Biochemist: The site on this bacterial chorismate mutase is mostly helical, with glutamates and lysines crowded around leucines and isoleucines. How does a nanobody cover the greasy side chains while satisfying charges of both signs?

The target: MAVKGIRGAITVKSNSIADIKEAVIELLEQMLKQNSIEIKNISHVIFTMTEDLNAAFPAKFARTELGFTETAMMCFNEIDVPGALEKCLRILIVLNCKDDFVPQFVYLKGAEILRK

The starting nanobody: QVQLQESGGGLVQAGGSLTLSCAVSGLTSSIRAVGWFRQAPGKEREFVAAIAGRVGLEYYTDSVKGRFTISRDNAKNTVFLQMNSLKPEDTAVYYCAARREGRGLIIYKEKDVDYWGQGTQVTVSS

Computed backbone of the complex, before any changes:
Amino acid sequence: MAVKGIRGAITVKSNSIADIKEAVIELLEQMLKQNSIEIKNISHVIFTMTEDLNAAFPAKFARTELGFTETAMMCFNEIDVPGALEKCLRILIVLNCKDDFVPQFVYLKGAEILRK
Amino acid sequence: QVQLQESGGGLVQAGGSLTLSCAVSGLTSSIRAVGWFRQAPGKEREFVAAIAGRVGLEYYTDSVKGRFTISRDNAKNTVFLQMNSLKPEDTAVYYCAARREGRGLIIYKEKDVDYWGQGTQVTVSS
Repeated sequence: MAVKGIRGAITVKSNSIADIKEAVIELLEQMLKQNSIEIKNISHVIFTMTEDLNAAFPAKFARTELGFTETAMMCFNEIDVPGALEKCLRILIVLNCKDDFVPQFVYLKGAEILRK
Repeated sequence: QVQLQESGGGLVQAGGSLTLSCAVSGLTSSIRAVGWFRQAPGKEREFVAAIAGRVGLEYYTDSVKGRFTISRDNAKNTVFLQMNSLKPEDTAVYYCAARREGRGLIIYKEKDVDYWGQGTQVTVSS
């Protein structure tokens, strides 16, 4: 058995509750699907948002919309590096898994540039 | 305002296969998860399988993993449960169940269910 991290990122249309909520749902559902994740096997989740996104805590929507009710979660600001991608939500899932599991990182919308 | 209509139940020999269907009608846009529960004689109703979210996240109880497959056709608002390698222990009334958006995507217990179907009997003979 191993512990592995799964990275995901998505750009958010605007700094609003609705747009942050939709971005969390879209990104998390794809991370769960592409990695065949059972929520019970998640150790914890870290969310970051760039400084231009502060209308809501993204972890709230993971709990209310996807049922992450028993999952330890924390939200952070992203490091403010000049020229970095704006309006970006990042998620790190830390997963209990088999030793041969290969994480599939998920980059959506404007965050596809981070795949490089 | 949401109706669930099951079909496909019946009698089948052990080792056989059966496909259940659940047609969802009414305010279908408000439904984010659809699944199946079953109730054997003298037992409590238990979770079997569910499909949830826009991407079709699949969940199964341990006793059916590898034998049952849940799927959906979004164009027809229909969810299917393909049941293979059936055992006498699978004999039960199978209920379609649905969960509204805003309550989480996962259905594991009766309290998680907003809408129930009428049930369809599945009988597996030895």

Structural biologist: Every structure and verdict here is computed rather than measured. Numbering runs sequentially along each chain, without an antibody scheme. In the binder's CDR2, Arg54 pairs with target Glu22, while Val55 and Leu57 lie against the helix bearing target Lys33. In CDR3, Leu105 and Ile106 rest on target Leu66 and Ile39, respectively. This design is our first incumbent, meaning the best so far.

Biochemist: What do Gly53Ala and Leu57Tyr do in CDR2?

Structural biologist: The mutant ranks lower. Gly53 grazes target Glu29 in the incumbent, and Leu57 covers target Leu32 and Lys33. Both changes add bulk, but the mutant has no reliable pose, so its contacts are unknown.

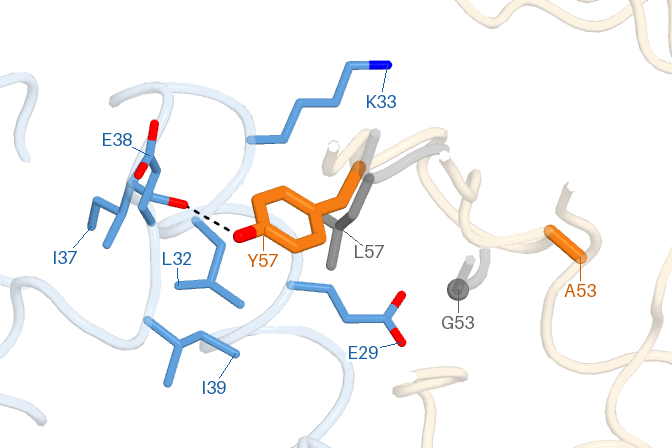
Leu57Tyr and Gly53Ala near target Glu29, Leu32 and Lys33, with old side chains gray, new ones orange and target residues blue. These views use one predicted model apiece and draw its polar contacts as dashes; some don't hold up in repeat predictions, and the text doesn't count them.

Biochemist: And Gly102Lys, Gly104Ile and Leu105Glu in CDR3?

Structural biologist: They are predicted to be deleterious. Gly102 skims the target, while Gly104 and Leu105 hydrogen-bond, backbone to backbone, with target Thr64 and Glu65. The new pose is uncertain, but glutamate may be unwelcome where leucine meets target Glu29 and Leu66.

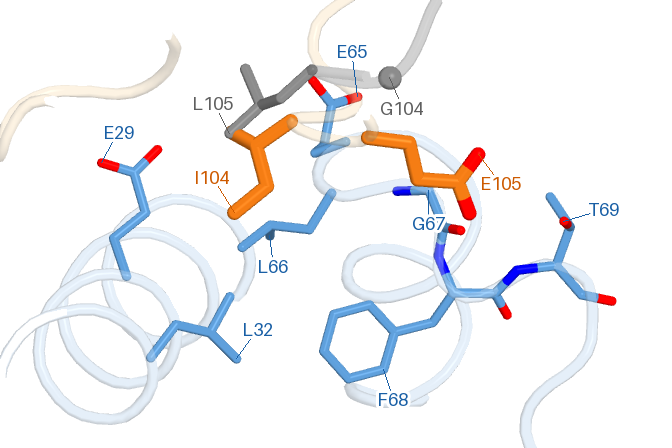
Leu105Glu and Gly104Ile, overlaid on the incumbent's pose, near target Glu29, Glu65 and Leu66.

Biochemist: Suppose Leu57Tyr comes with Arg100Glu in CDR3.

Structural biologist: That pair ranks far lower. Arg100 has no stable target contact and the mutant cannot be placed confidently, so contacts leave the drop unexplained.

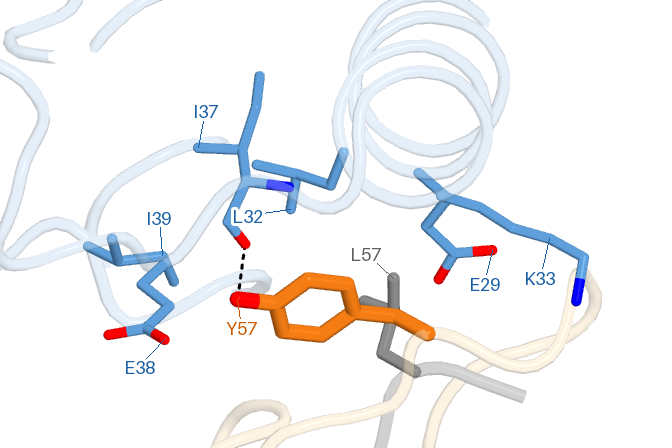
Leu57Tyr beside target Leu32, Lys33 and Ile37.

Biochemist: What about Ala33Ser in CDR1, with Ala52Thr and Gly53Ala in CDR2?

Structural biologist: This mutant ranks lower. Of the original residues, only Gly53 even brushes the target, and no dependable pose reveals a cause.

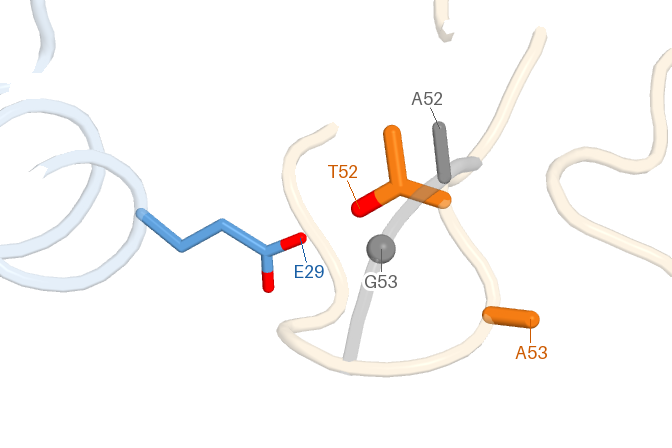
Ala52Thr and Gly53Ala, overlaid on the incumbent's pose, near target Glu29.

Biochemist: How do Arg54Ser, Leu57Asn and Glu58Ala fare in CDR2?

Structural biologist: They are predicted to be very harmful. Glu58 has no steady partner, but serine cannot keep Arg54's salt bridge to target Glu22, and asparagine is a polar substitute against target Leu32. Either could matter, though the pose is unresolved.

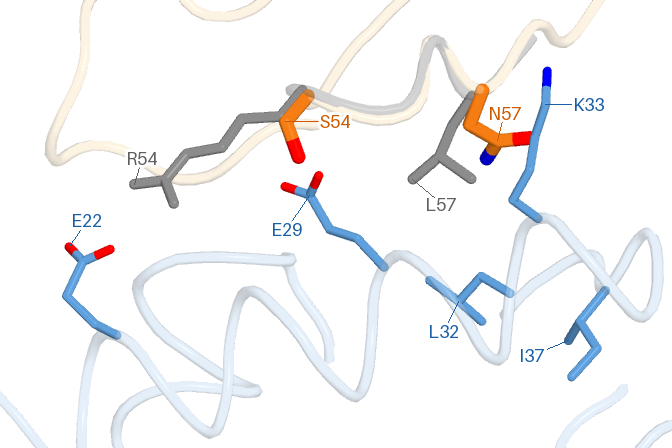
Leu57Asn and Arg54Ser, overlaid on the incumbent's pose, with target Glu22, Leu32 and Lys33.

Biochemist: And Gly53Arg with Tyr59Met, in the same loop?

Structural biologist: The mutant ranks far lower. The original residues only graze target Glu29 and Ile39. Arginine might not fit where glycine sits, but there is no trustworthy pose to check.

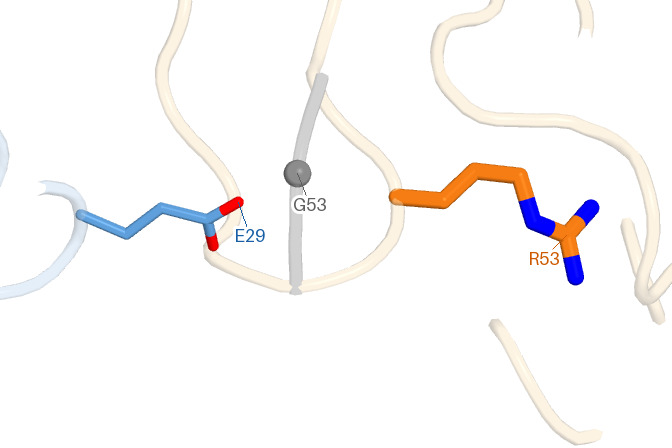
Gly53Arg, overlaid on the incumbent's pose, near target Glu29.

Biochemist: What happens with Val55Ala, Leu105Gly and Ile106Glu?

Structural biologist: The set is predicted to be strongly deleterious. Val55 nestles against target Glu29, Gln30 and Lys33, while Leu105 and Ile106 cover hydrophobic residues. Stripping nonpolar surface from both loops may be why no clear pose emerges.

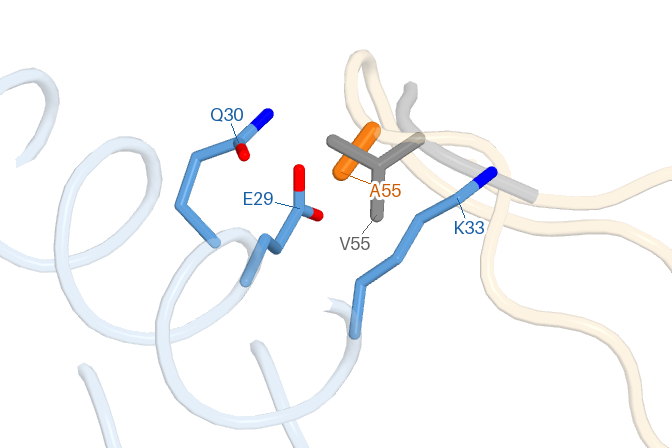
Val55Ala beside target Glu29, Gln30 and Lys33.

Biochemist: What about Val55Trp with Ile106Leu?

Structural biologist: That ranks far lower too. Tryptophan may crowd valine's place on the helix, and leucine branches differently from the isoleucine on target Ile39. With the placement uncertain, neither can be singled out.

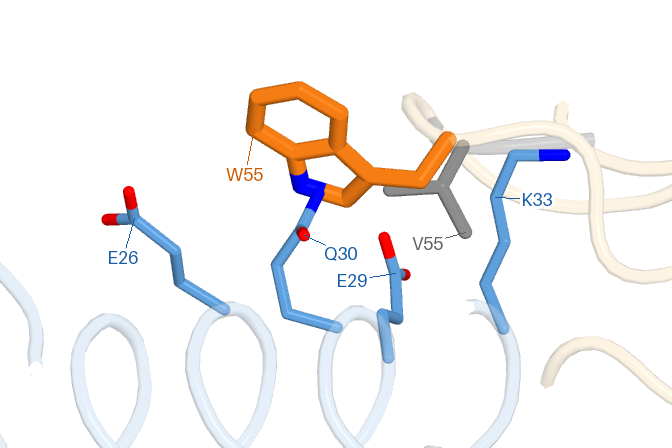
Val55Trp beside target Glu26, Glu29, Gln30 and Lys33.

Biochemist: And Leu57Val, Tyr59Arg and Gly102Pro?

Structural biologist: Together they are predicted to be very harmful. Tyr59 and Gly102 make only glancing contact. Valine may fall short of target Leu32 and Lys33, or proline may distort CDR3, but no firm pose settles it.

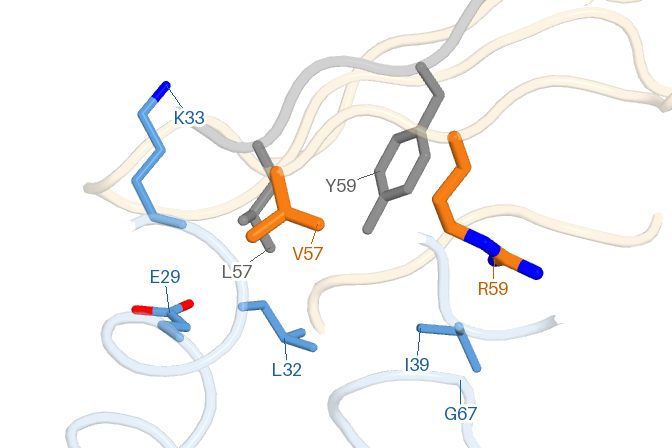
Leu57Val and Tyr59Arg near target Leu32, Lys33 and Ile39.

Biochemist: What about Ala52Thr, Gly53Ala and Leu57Tyr?

Structural biologist: This mutant ranks far higher and becomes the incumbent. Thr52 hydrogen-bonds to target Glu29, where alanine had no steady contact. Tyr57 still covers target Leu32 and Lys33 and adds a hydrogen bond to the backbone of target Ile37. Ala53 has no stable partner.

Elsewhere, binder Ile106 settles on target Leu66, and binder Asp62 pairs with target Lys40, though close to the like-charged Glu38. Backbone hydrogen bonds from binder Arg54, Val55 and Gly104 to target Glu29, Lys33 and Thr64, respectively, disappear.

Only Ala52Thr separates this from the first mutant, so threonine helps in this setting. Yet Thr52 and Ala53 rank lower alongside Ser33 and Leu57, which suggests the changes depend on one another.

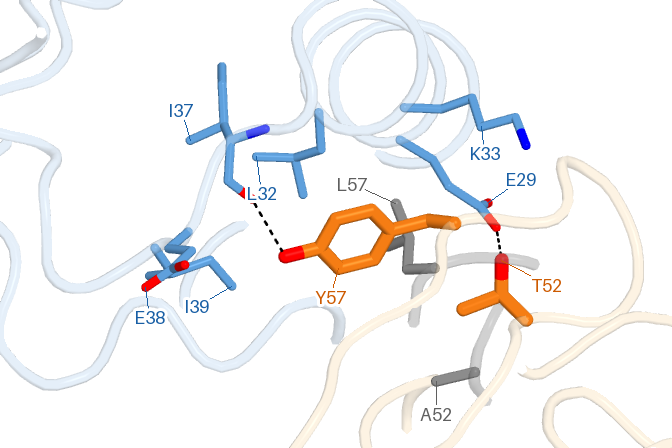
Leu57Tyr and Ala52Thr with target Glu29, Leu32, Lys33 and Ile37.

Biochemist: On that background, what do Val55His and Ile106Trp do?

Structural biologist: They are predicted to be strongly deleterious. Rings replace compact side chains lying against target Gln30 and its neighbors, and against target Leu66. Crowding is plausible, although the pose is unreliable.

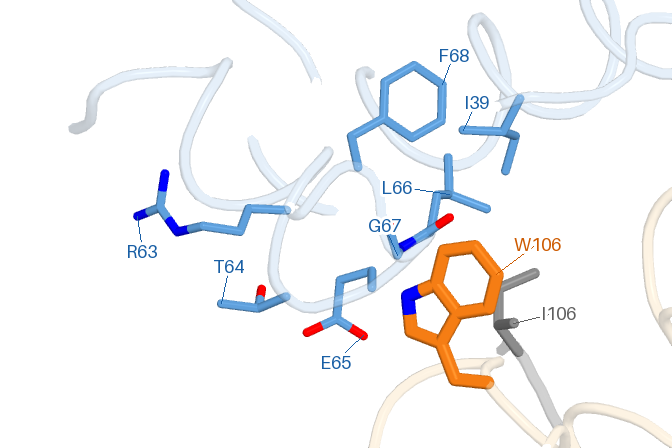
Ile106Trp, overlaid on the incumbent's pose, near target Ile39 and Leu66.

Biochemist: And Val34Met in CDR1 with Glu58Asp?

Structural biologist: The pair is predicted to be beneficial, and both changes carry forward. Glu58 by now forms a salt bridge with target Lys33, which the shorter aspartate keeps. Neither residue at binder position 34 steadily touches the target, so contacts do not explain the gain.

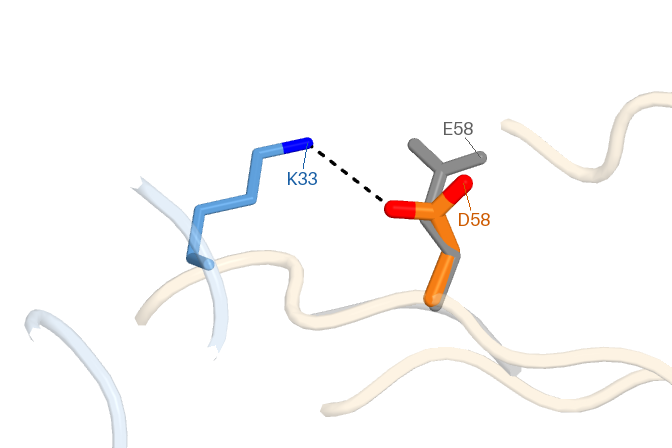
Glu58Asp beside target Lys33.

Biochemist: How about Gly56Ala, Tyr57Arg and Leu105Phe?

Structural biologist: That mutant ranks far lower. In the incumbent's CDR2, Gly56 hydrogen-bonds through its backbone to target Lys33 and Tyr57 lies against that lysine, while CDR3's Leu105 meets target Leu66. Arginine could repel the lysine and the other changes add bulk, but the new contacts cannot be assigned.

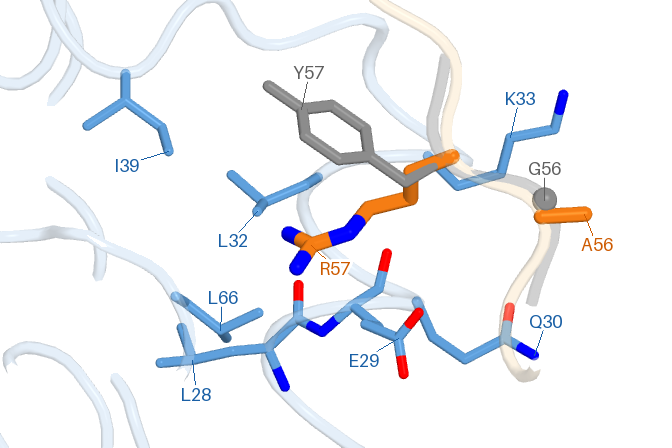
Tyr57Arg and Gly56Ala, overlaid on the incumbent's pose, near target Leu32 and Lys33.

Biochemist: What of Ala53Gly, with Arg103Tyr and Leu105Pro in CDR3?

Structural biologist: They are predicted to be very harmful. Position 53 still lacks a steady contact, and Tyr103 grazes target Glu65 where arginine grazed Thr64. Pro105 touches target Ile25, Glu29 and Leu66 but loses the backbone hydrogen bond to Glu65. Proline has no amide hydrogen, which may contribute. Binder Arg32 gains a salt bridge to target Glu22, binder Gly104 bonds to target Glu65, and binder Asp62 escapes target Glu38, yet these do not compensate.

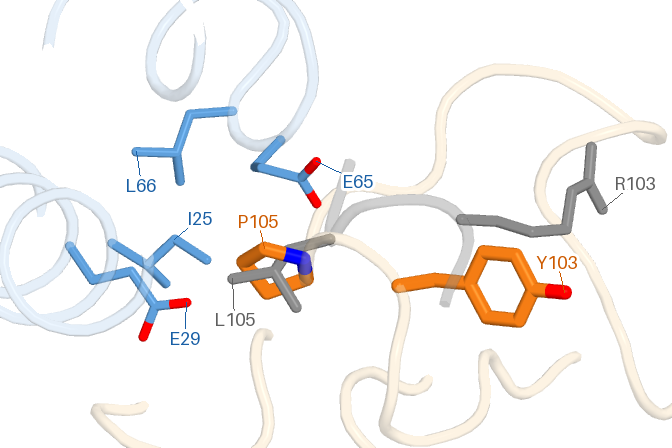
Leu105Pro and Arg103Tyr with target Ile25, Glu29, Glu65 and Leu66.

Biochemist: And Thr52Phe and Tyr57Leu, with Tyr108Leu in CDR3?

Structural biologist: The mutant ranks far lower. Tyr108 only skims target Ile39, but the other changes remove hydroxyls suited to bonding with target Glu29 and Ile37. That is a likely cost, though no convincing pose confirms it.

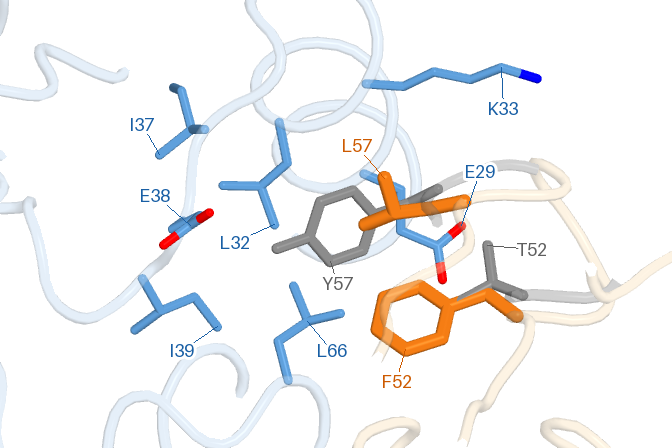
Tyr57Leu and Thr52Phe near target Glu29, Leu32, Lys33 and Ile37.

Biochemist: Which design is best overall?

Structural biologist: The one carrying Val34Met, Ala52Thr, Gly53Ala, Leu57Tyr and Glu58Asp. It ranks far higher than the start, with moderate confidence in its predicted interface.

Its sequence: QVQLQESGGGLVQAGGSLTLSCAVSGLTSSIRAMGWFRQAPGKEREFVAAITARVGYDYYTDSVKGRFTISRDNAKNTVFLQMNSLKPEDTAVYYCAARREGRGLIIYKEKDVDYWGQGTQVTVSS

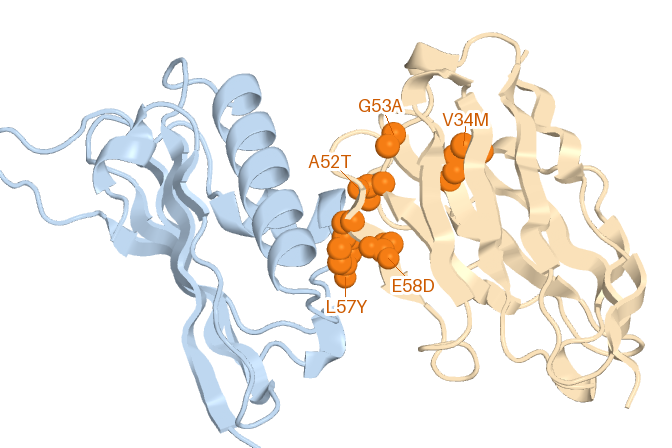
The final complex, with the target pale blue, the binder pale orange and side chains that differ from the start as orange spheres.

Biochemist: So what does this target want from a binder?

Structural biologist: The predictions favor a CDR2 that combines packing with hydrogen bonds: Thr52 for target Glu29, compact Val55 and Gly56 against the helix, and Tyr57 across target Leu32 and Lys33, reaching the Ile37 backbone. In CDR3, they favor aliphatic Leu105 and Ile106 on target Leu66, with the backbone at 105 free to bond to target Glu65. Around these, binder Arg54, Asp58, Asp62 and Lys65 end up paired with target Glu26, Lys33, Lys40 and Glu38, respectively.

They disfavor mutants with rings at binder position 55, with asparagine, valine or arginine at 57, or with the replacements tried at 105 and 106. All those changes come in groups, so these are cautions about combinations rather than verdicts on single residues.